# Tuning a helical minibinder against a Flavobacterium DUF6913 protein

The target, a DUF6913 domain-containing protein from Flavobacterium: MRVVFQRKKALLADLVSKGIVEENIKIVVYKDKIDKKEAYTCPTFGIKNLNLKGEITENLLKDFIKEEFDLLISYYDIEKAMLMLVTQNSKAKFKVGFTSIDKRLNRVMIDTNVREHKVFVNELFKYLKNIKPNII

The starting binder, 68 residues long: NSPYEDESDEERIERLLLEGPALIQIIMGSGKASKKDREIVDKFKSALDKGDVTESDLEELLRALRQL

The site on the target combined a helical patch (A81, M82, M84, L85, Q88) with loop residues: D32 and K33, a stretch from I47 to G54, and D102, R104 and L105. Every structure and binding effect described here was predicted by computation, not measured.

Each step made substitutions in the incumbent, meaning the best binder so far, and was judged against it. The first incumbent was the starting binder, which could not be placed reliably on the target.

## The binder's N-terminus and first and third helices

With E5->Q/E19->D, the binder was expected to bind less tightly. The first substitution removed a charge from the N-terminal loop, and the second shortened an acidic side chain in helix 1. Neither version had a dependable pose, so contacts could not explain the drop.

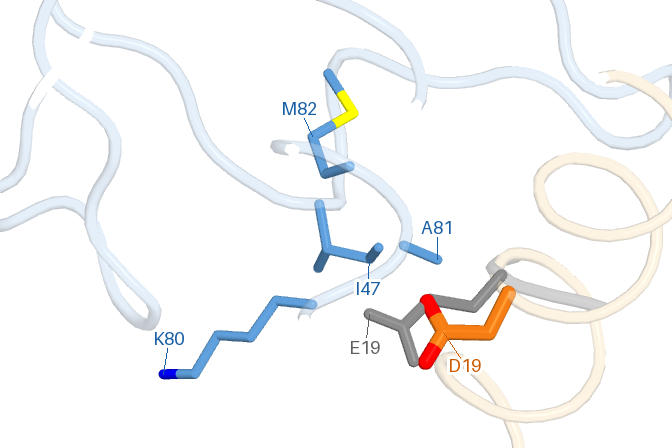
E19->D near target I47, K80, A81 and M82, with the old side chain in gray, the new one in orange and target residues in blue. These views use one predicted model apiece and draw its polar contacts as dashes; only those that persist from model to model count as bonds in the text.

The predicted affinity of the L18->Q/L65->E variant also came out behind. Leucines in helices 1 and 3 became polar, which may have cost hydrophobic packing, but the placement remained too uncertain to say where.

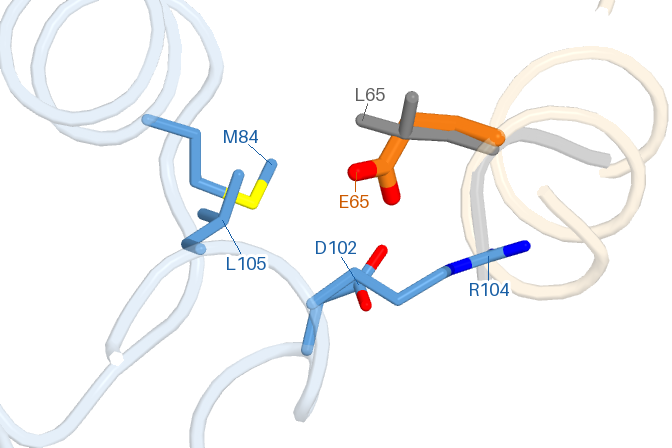
L65->E with target M84, D102, R104 and L105.

For L18->V/R66->H, binding was expected to decrease. Valine is shorter than leucine and less comfortable in a helix, while histidine gives up most of arginine's charge. There was again no trustworthy complex to interpret, and the starting binder stayed the incumbent.

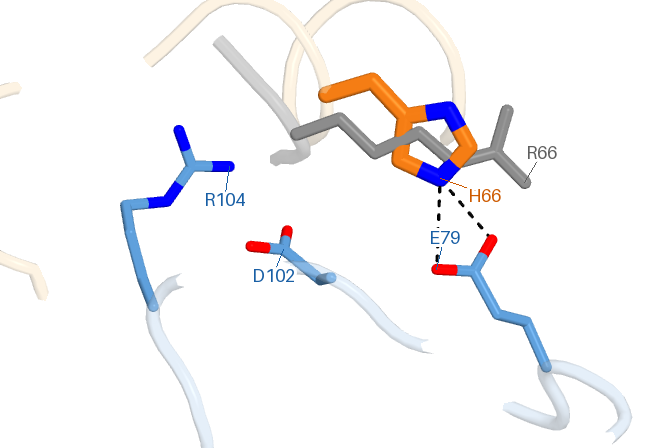
R66->H with target E79, D102 and R104.

In the P21->M variant, predicted recognition of the target was greatly improved. The binder now took up a defined pose, with M21 in helix 1 resting against target G54. Proline lacks the backbone NH that a helix uses for hydrogen bonding, so removing it may have regularized the helix. Methionine also offered a flexible, nonpolar side chain that could lie close to a glycine. This variant became the incumbent.

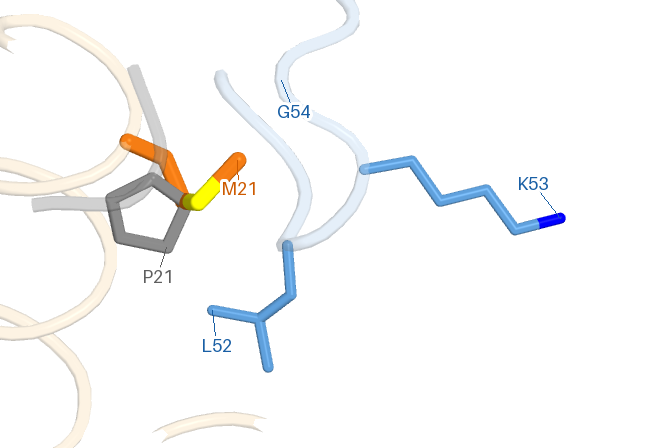
P21->M beside target L52, K53 and G54.

## Facing target L52, G54 and R104

Introduced into the new incumbent, L48->H/L68->R produced a predicted loss in binding. Binder L48, in helix 2, had packed against target L52, whereas the more polar histidine only grazed it. At the C-terminus, R68 made more contact with target R104 than leucine had, but brought two positive charges together. Binder R15 also lost touch with target I47. Poorer packing and repulsion were both plausible causes, and a new hydrogen bond from binder Q25 to the backbone of target K53 did not compensate.

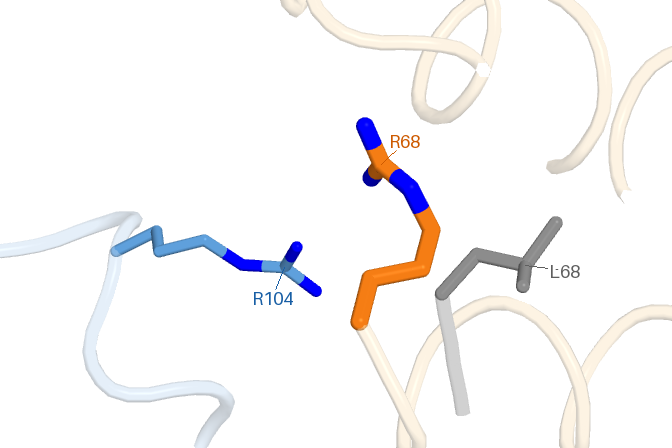
L68->R near target R104, with the old binder laid onto the new pose.

L17->V/L68->Q was predicted to be strongly detrimental. Binder V17, in helix 1, brushed target L52 much as leucine had, while Q68 gave up a marginal contact with target R104. Elsewhere, binder L48 came away from target L52, although binder L18 gained target L50 and binder Q25 again bonded to the target K53 backbone. These modest shifts hardly accounted for so large a loss. L17 may have supported the binder's own fold.

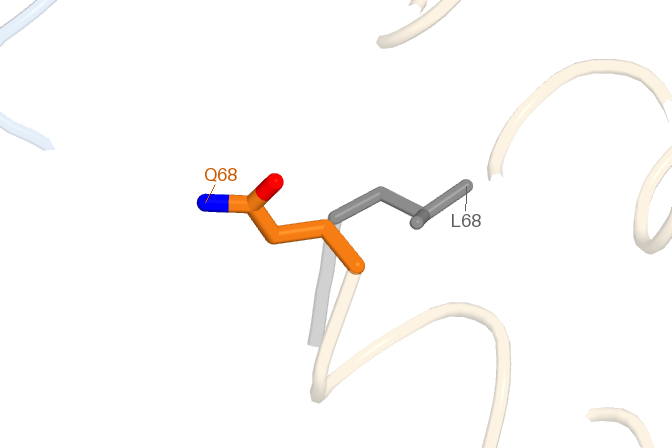
L68->Q, with no target residue close enough to be drawn.

With M21->R/Q25->F, the binder was expected to bind far less tightly, and its pose became unreliable. Binder M21 had lain against target G54. One helical turn along, Q25 had hydrogen-bonded to the G54 backbone and packed on target G54 and L85. Phenylalanine's side chain cannot make that bond, and arginine brought positive charge toward target K53. Either could have done the damage.

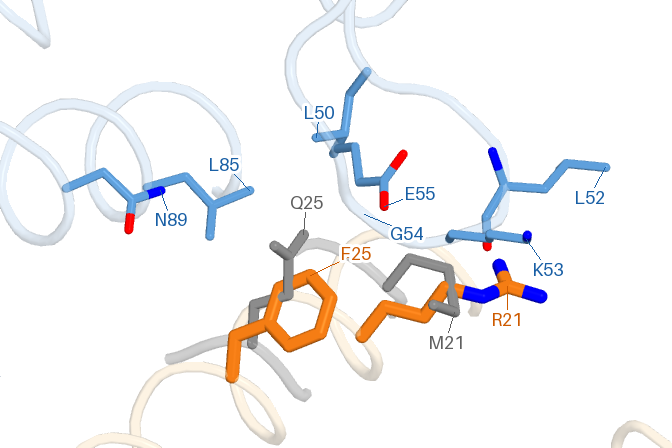
M21->R/Q25->F among target L50, L52, K53, G54, E55, L85 and N89.

The predicted affinity of the K32->T/S34->T variant came out ahead. Neither original residue, both in the loop after helix 1, had held a lasting contact. T32 now lightly touched target R104, while T34 stayed clear of the target. A backbone hydrogen bond to target Q88 also moved from binder Q25 to I26. Removing a lysine near R104 may have eased repulsion, though the substitutions were not tested separately. Both were carried forward.

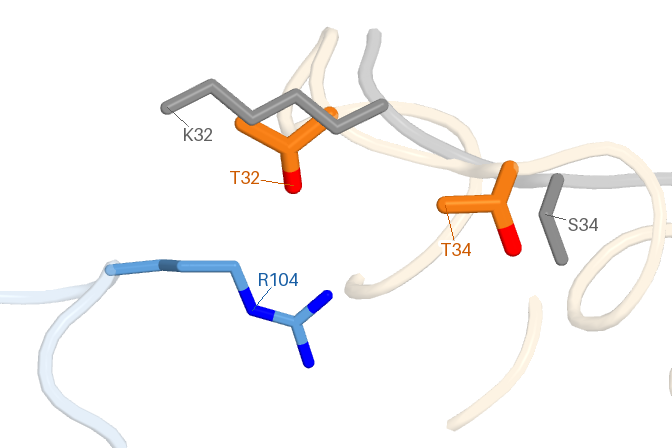
K32->T/S34->T near target R104.

For Q25->R, binding was expected to stay about level. Arginine kept the hydrogen bond to the target G54 backbone and added one to the K53 backbone, but lost glutamine's packing on target L85. Binder M21 gained contact with target K53, and binder T32 and the L68 backbone bonded to target R104, while binder R15 left target I47. The gains and losses apparently cancelled, and the incumbent kept Q25.

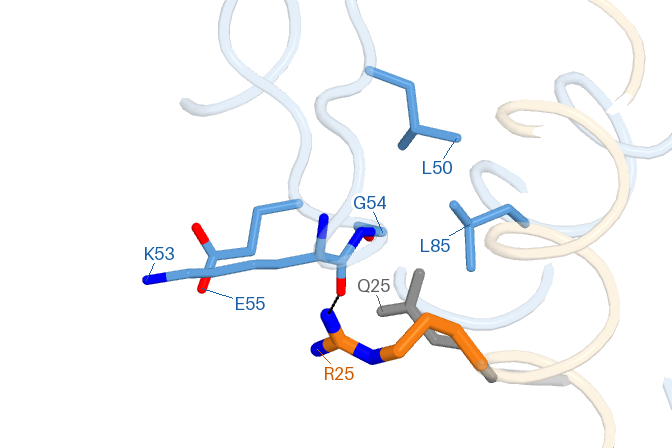
Q25->R with target L50, K53, G54, E55 and L85.

In the M21->K/Q25->K variant, predicted recognition was much poorer. In the incumbent, M21 packed on target L52 and Q25 engaged target G54 and L85, but with two lysines no reliable pose remained. Since arginine had been tolerated at 25, a charge at the nonpolar position 21 was the likelier problem. That remained an inference, because lysine need not reproduce arginine's hydrogen bonds.

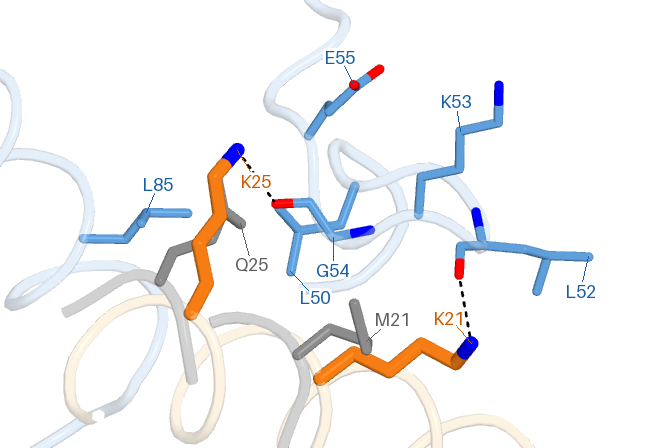
M21->K/Q25->K among target L50, L52, K53, G54, E55 and L85.

## Facing the target's I47 and D32 loops

L18->W/G29->L produced a large predicted loss in binding and left the placement uncertain. Binder L18 had nestled against target I47, N51 and L52, and G29, also in helix 1, had just reached target Q88. Both substitutions added considerable bulk, so crowding at either spot could have kept the helix from seating.

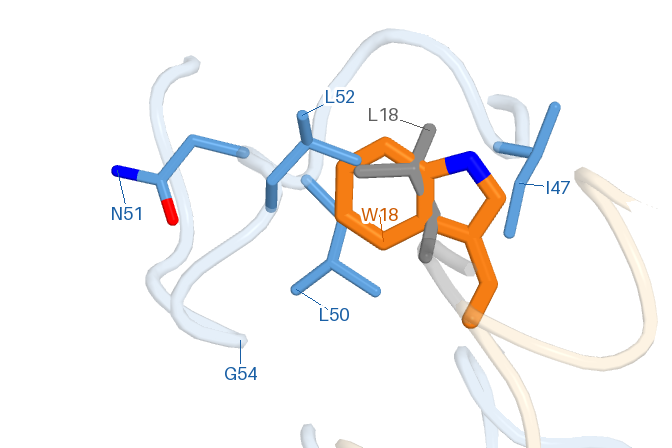
L18->W with target I47, L50, N51, L52 and G54.

L17->D/L18->M was predicted to be severely detrimental, again with no dependable pose. Aspartate put a charged, helix-unfriendly residue where leucine had skimmed target L52. Methionine kept position 18 hydrophobic but changed the shape presented to target I47, N51 and L52. The aspartate was the more drastic change chemically, though this step could not assign blame.

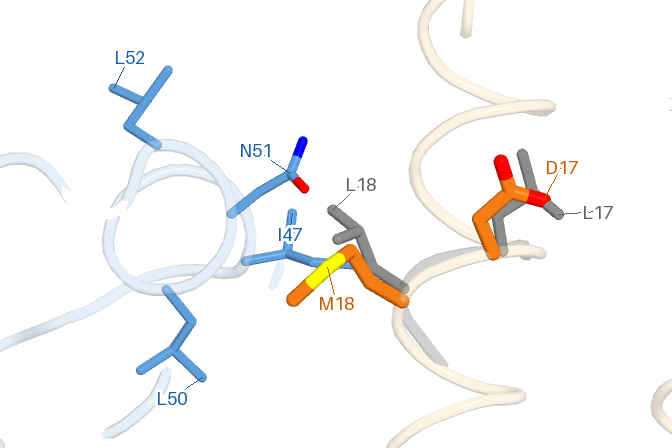
L17->D/L18->M beside target I47, L50, N51 and L52.

With Y4->K/E14->W, the binder was expected to bind much less tightly, and it no longer settled in one place. Binder Y4, in the N-terminal loop, had both packed on target D32 and hydrogen-bonded to it, while E14 in helix 1 had no persistent contact. Lysine could in principle pair with an aspartate, but it may have been a poor replacement for the ring and hydroxyl. The bulky tryptophan could also have been responsible.

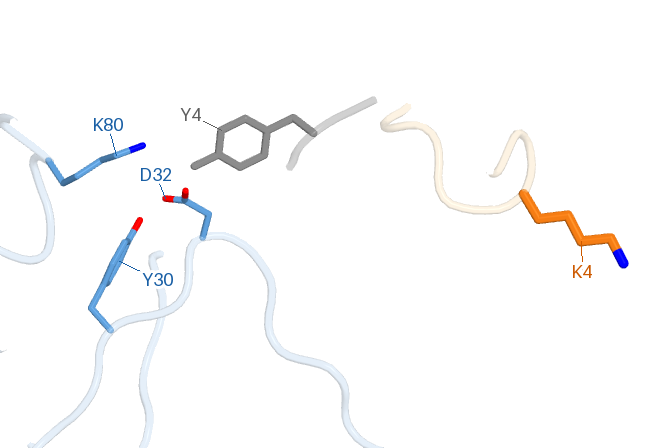
Y4->K near target Y30, D32 and K80, with the variant laid onto the earlier design's pose.

## The target's helical patch and neighboring loops

The predicted affinity of the E19->D/I26->M variant came out far behind. Binder E19 had packed on target I47, but the shorter aspartate only brushed target I47 and A81. M26, further along helix 1, kept isoleucine's contacts with target M84, L85 and Q88. Binder M21 gained target G54, while Q25 lost its hydrogen bond to that residue's backbone. Aspartate's shorter reach and lower helix propensity may have mattered, as E19->D had also been part of the first step's loss, but it was never tested alone.

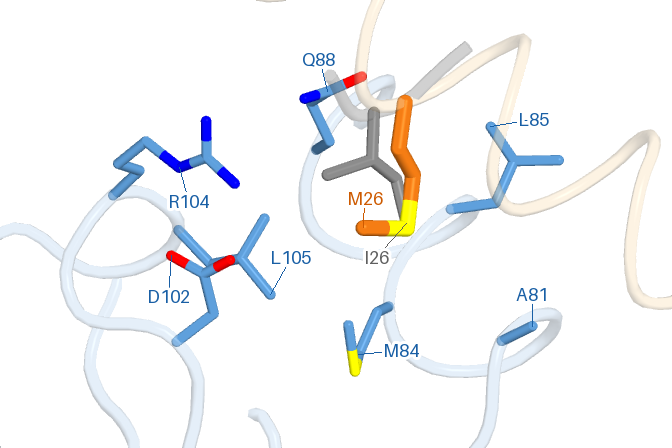
I26->M with target A81, M84, L85, Q88, D102, R104 and L105.

For L48->Y, binding was expected to decrease. Tyrosine packed on target L52 just as leucine had, so the contacts offered no explanation. Taken with the earlier histidine variant, the result suggested that an aliphatic side chain suited this helix 2 position better than a polar ring.

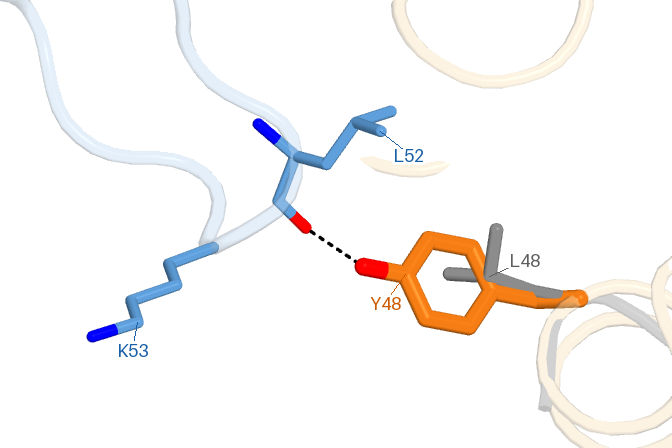
L48->Y beside target L52 and K53.

In the I24->V/I26->F variant, predicted recognition was improved. Position 24, in helix 1, made no steady contact before or after. F26 gave up target L85 but kept M84 and Q88, including its backbone hydrogen bond to Q88, and reached target D102, R104 and L105. Binder M21 added target K53 and G54, and binder T32 hydrogen-bonded to target R104, although binder R15 lost target I47. The ring plausibly bridged the target's helix and adjacent loop, but a contribution from V24 could not be excluded. This pair joined the incumbent.

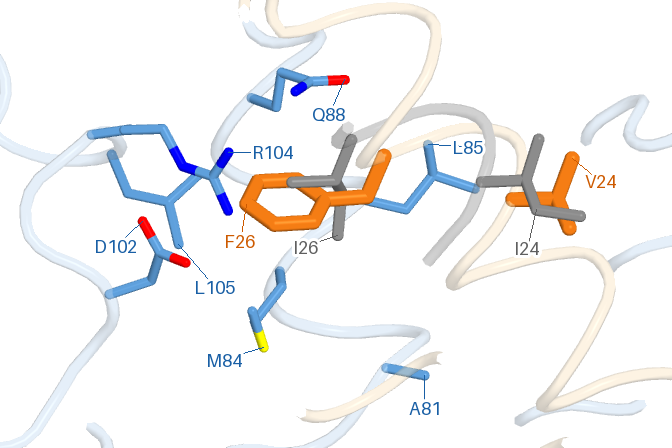
I24->V/I26->F with target A81, M84, L85, Q88, D102, R104 and L105.

Introduced into that design, L18->V/T32->I produced a large predicted loss in binding, and the pose could no longer be trusted. Valine shortened the side chain that had packed on target I47, N51 and L52. Isoleucine removed the hydroxyl with which binder T32 could hydrogen-bond to target R104. Contacts in two separate areas were probably weakened at once.

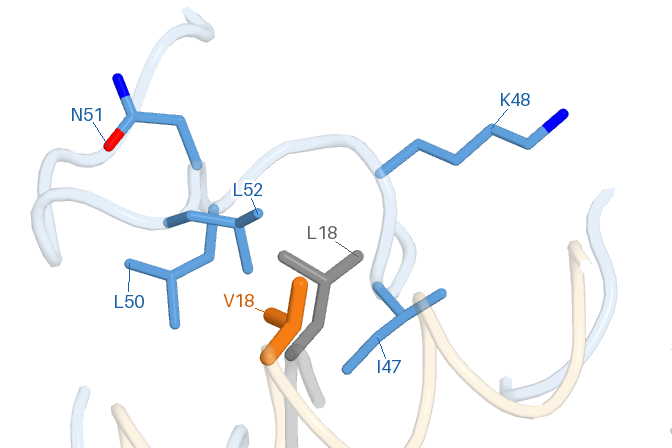
L18->V with target I47, K48, L50, N51 and L52.

## What this target wants from a binder

The best design overall carried P21->M/I24->V/I26->F/K32->T/S34->T. It had a confidently modelled interface and was predicted to bind far better than the start.

Its sequence: NSPYEDESDEERIERLLLEGMALVQFIMGSGTATKKDREIVDKFKSALDKGDVTESDLEELLRALRQL

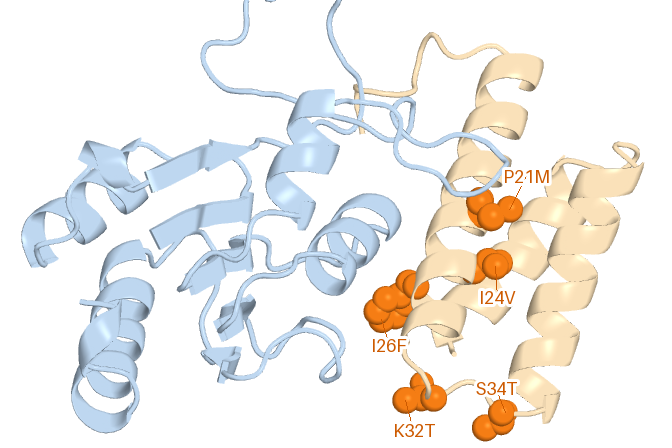
The final complex, with the target in pale blue, the binder in pale orange and side chains that differ from the start as orange spheres.

The predictions favored a largely nonpolar face on binder helix 1. That meant leucine at 18 against target I47, N51 and L52, methionine at 21 along target L52 to G54, and phenylalanine at 26 between target M84, Q88 and the R104 loop. Binder A22 and L23 covered target A81, E19 leaned on target I47, and L48 backed up the contact with target L52. P21->M was the only gain traced to a single substitution.

Around that core, the models favored well-placed hydrogen bonds. Position 25 suited a long donor, glutamine or arginine, that reached the target G54 backbone. Binder T32 and the L68 backbone engaged target R104, while binder Y4 bonded to target D32 with P3 packing alongside.

The predictions argued against proline at binder position 21 and tyrosine at 48. On weaker evidence from paired substitutions, they also disfavored positive charge at 21 or near target R104, aspartate at 19, bulk at 29, and replacing Y4, L17 or L18.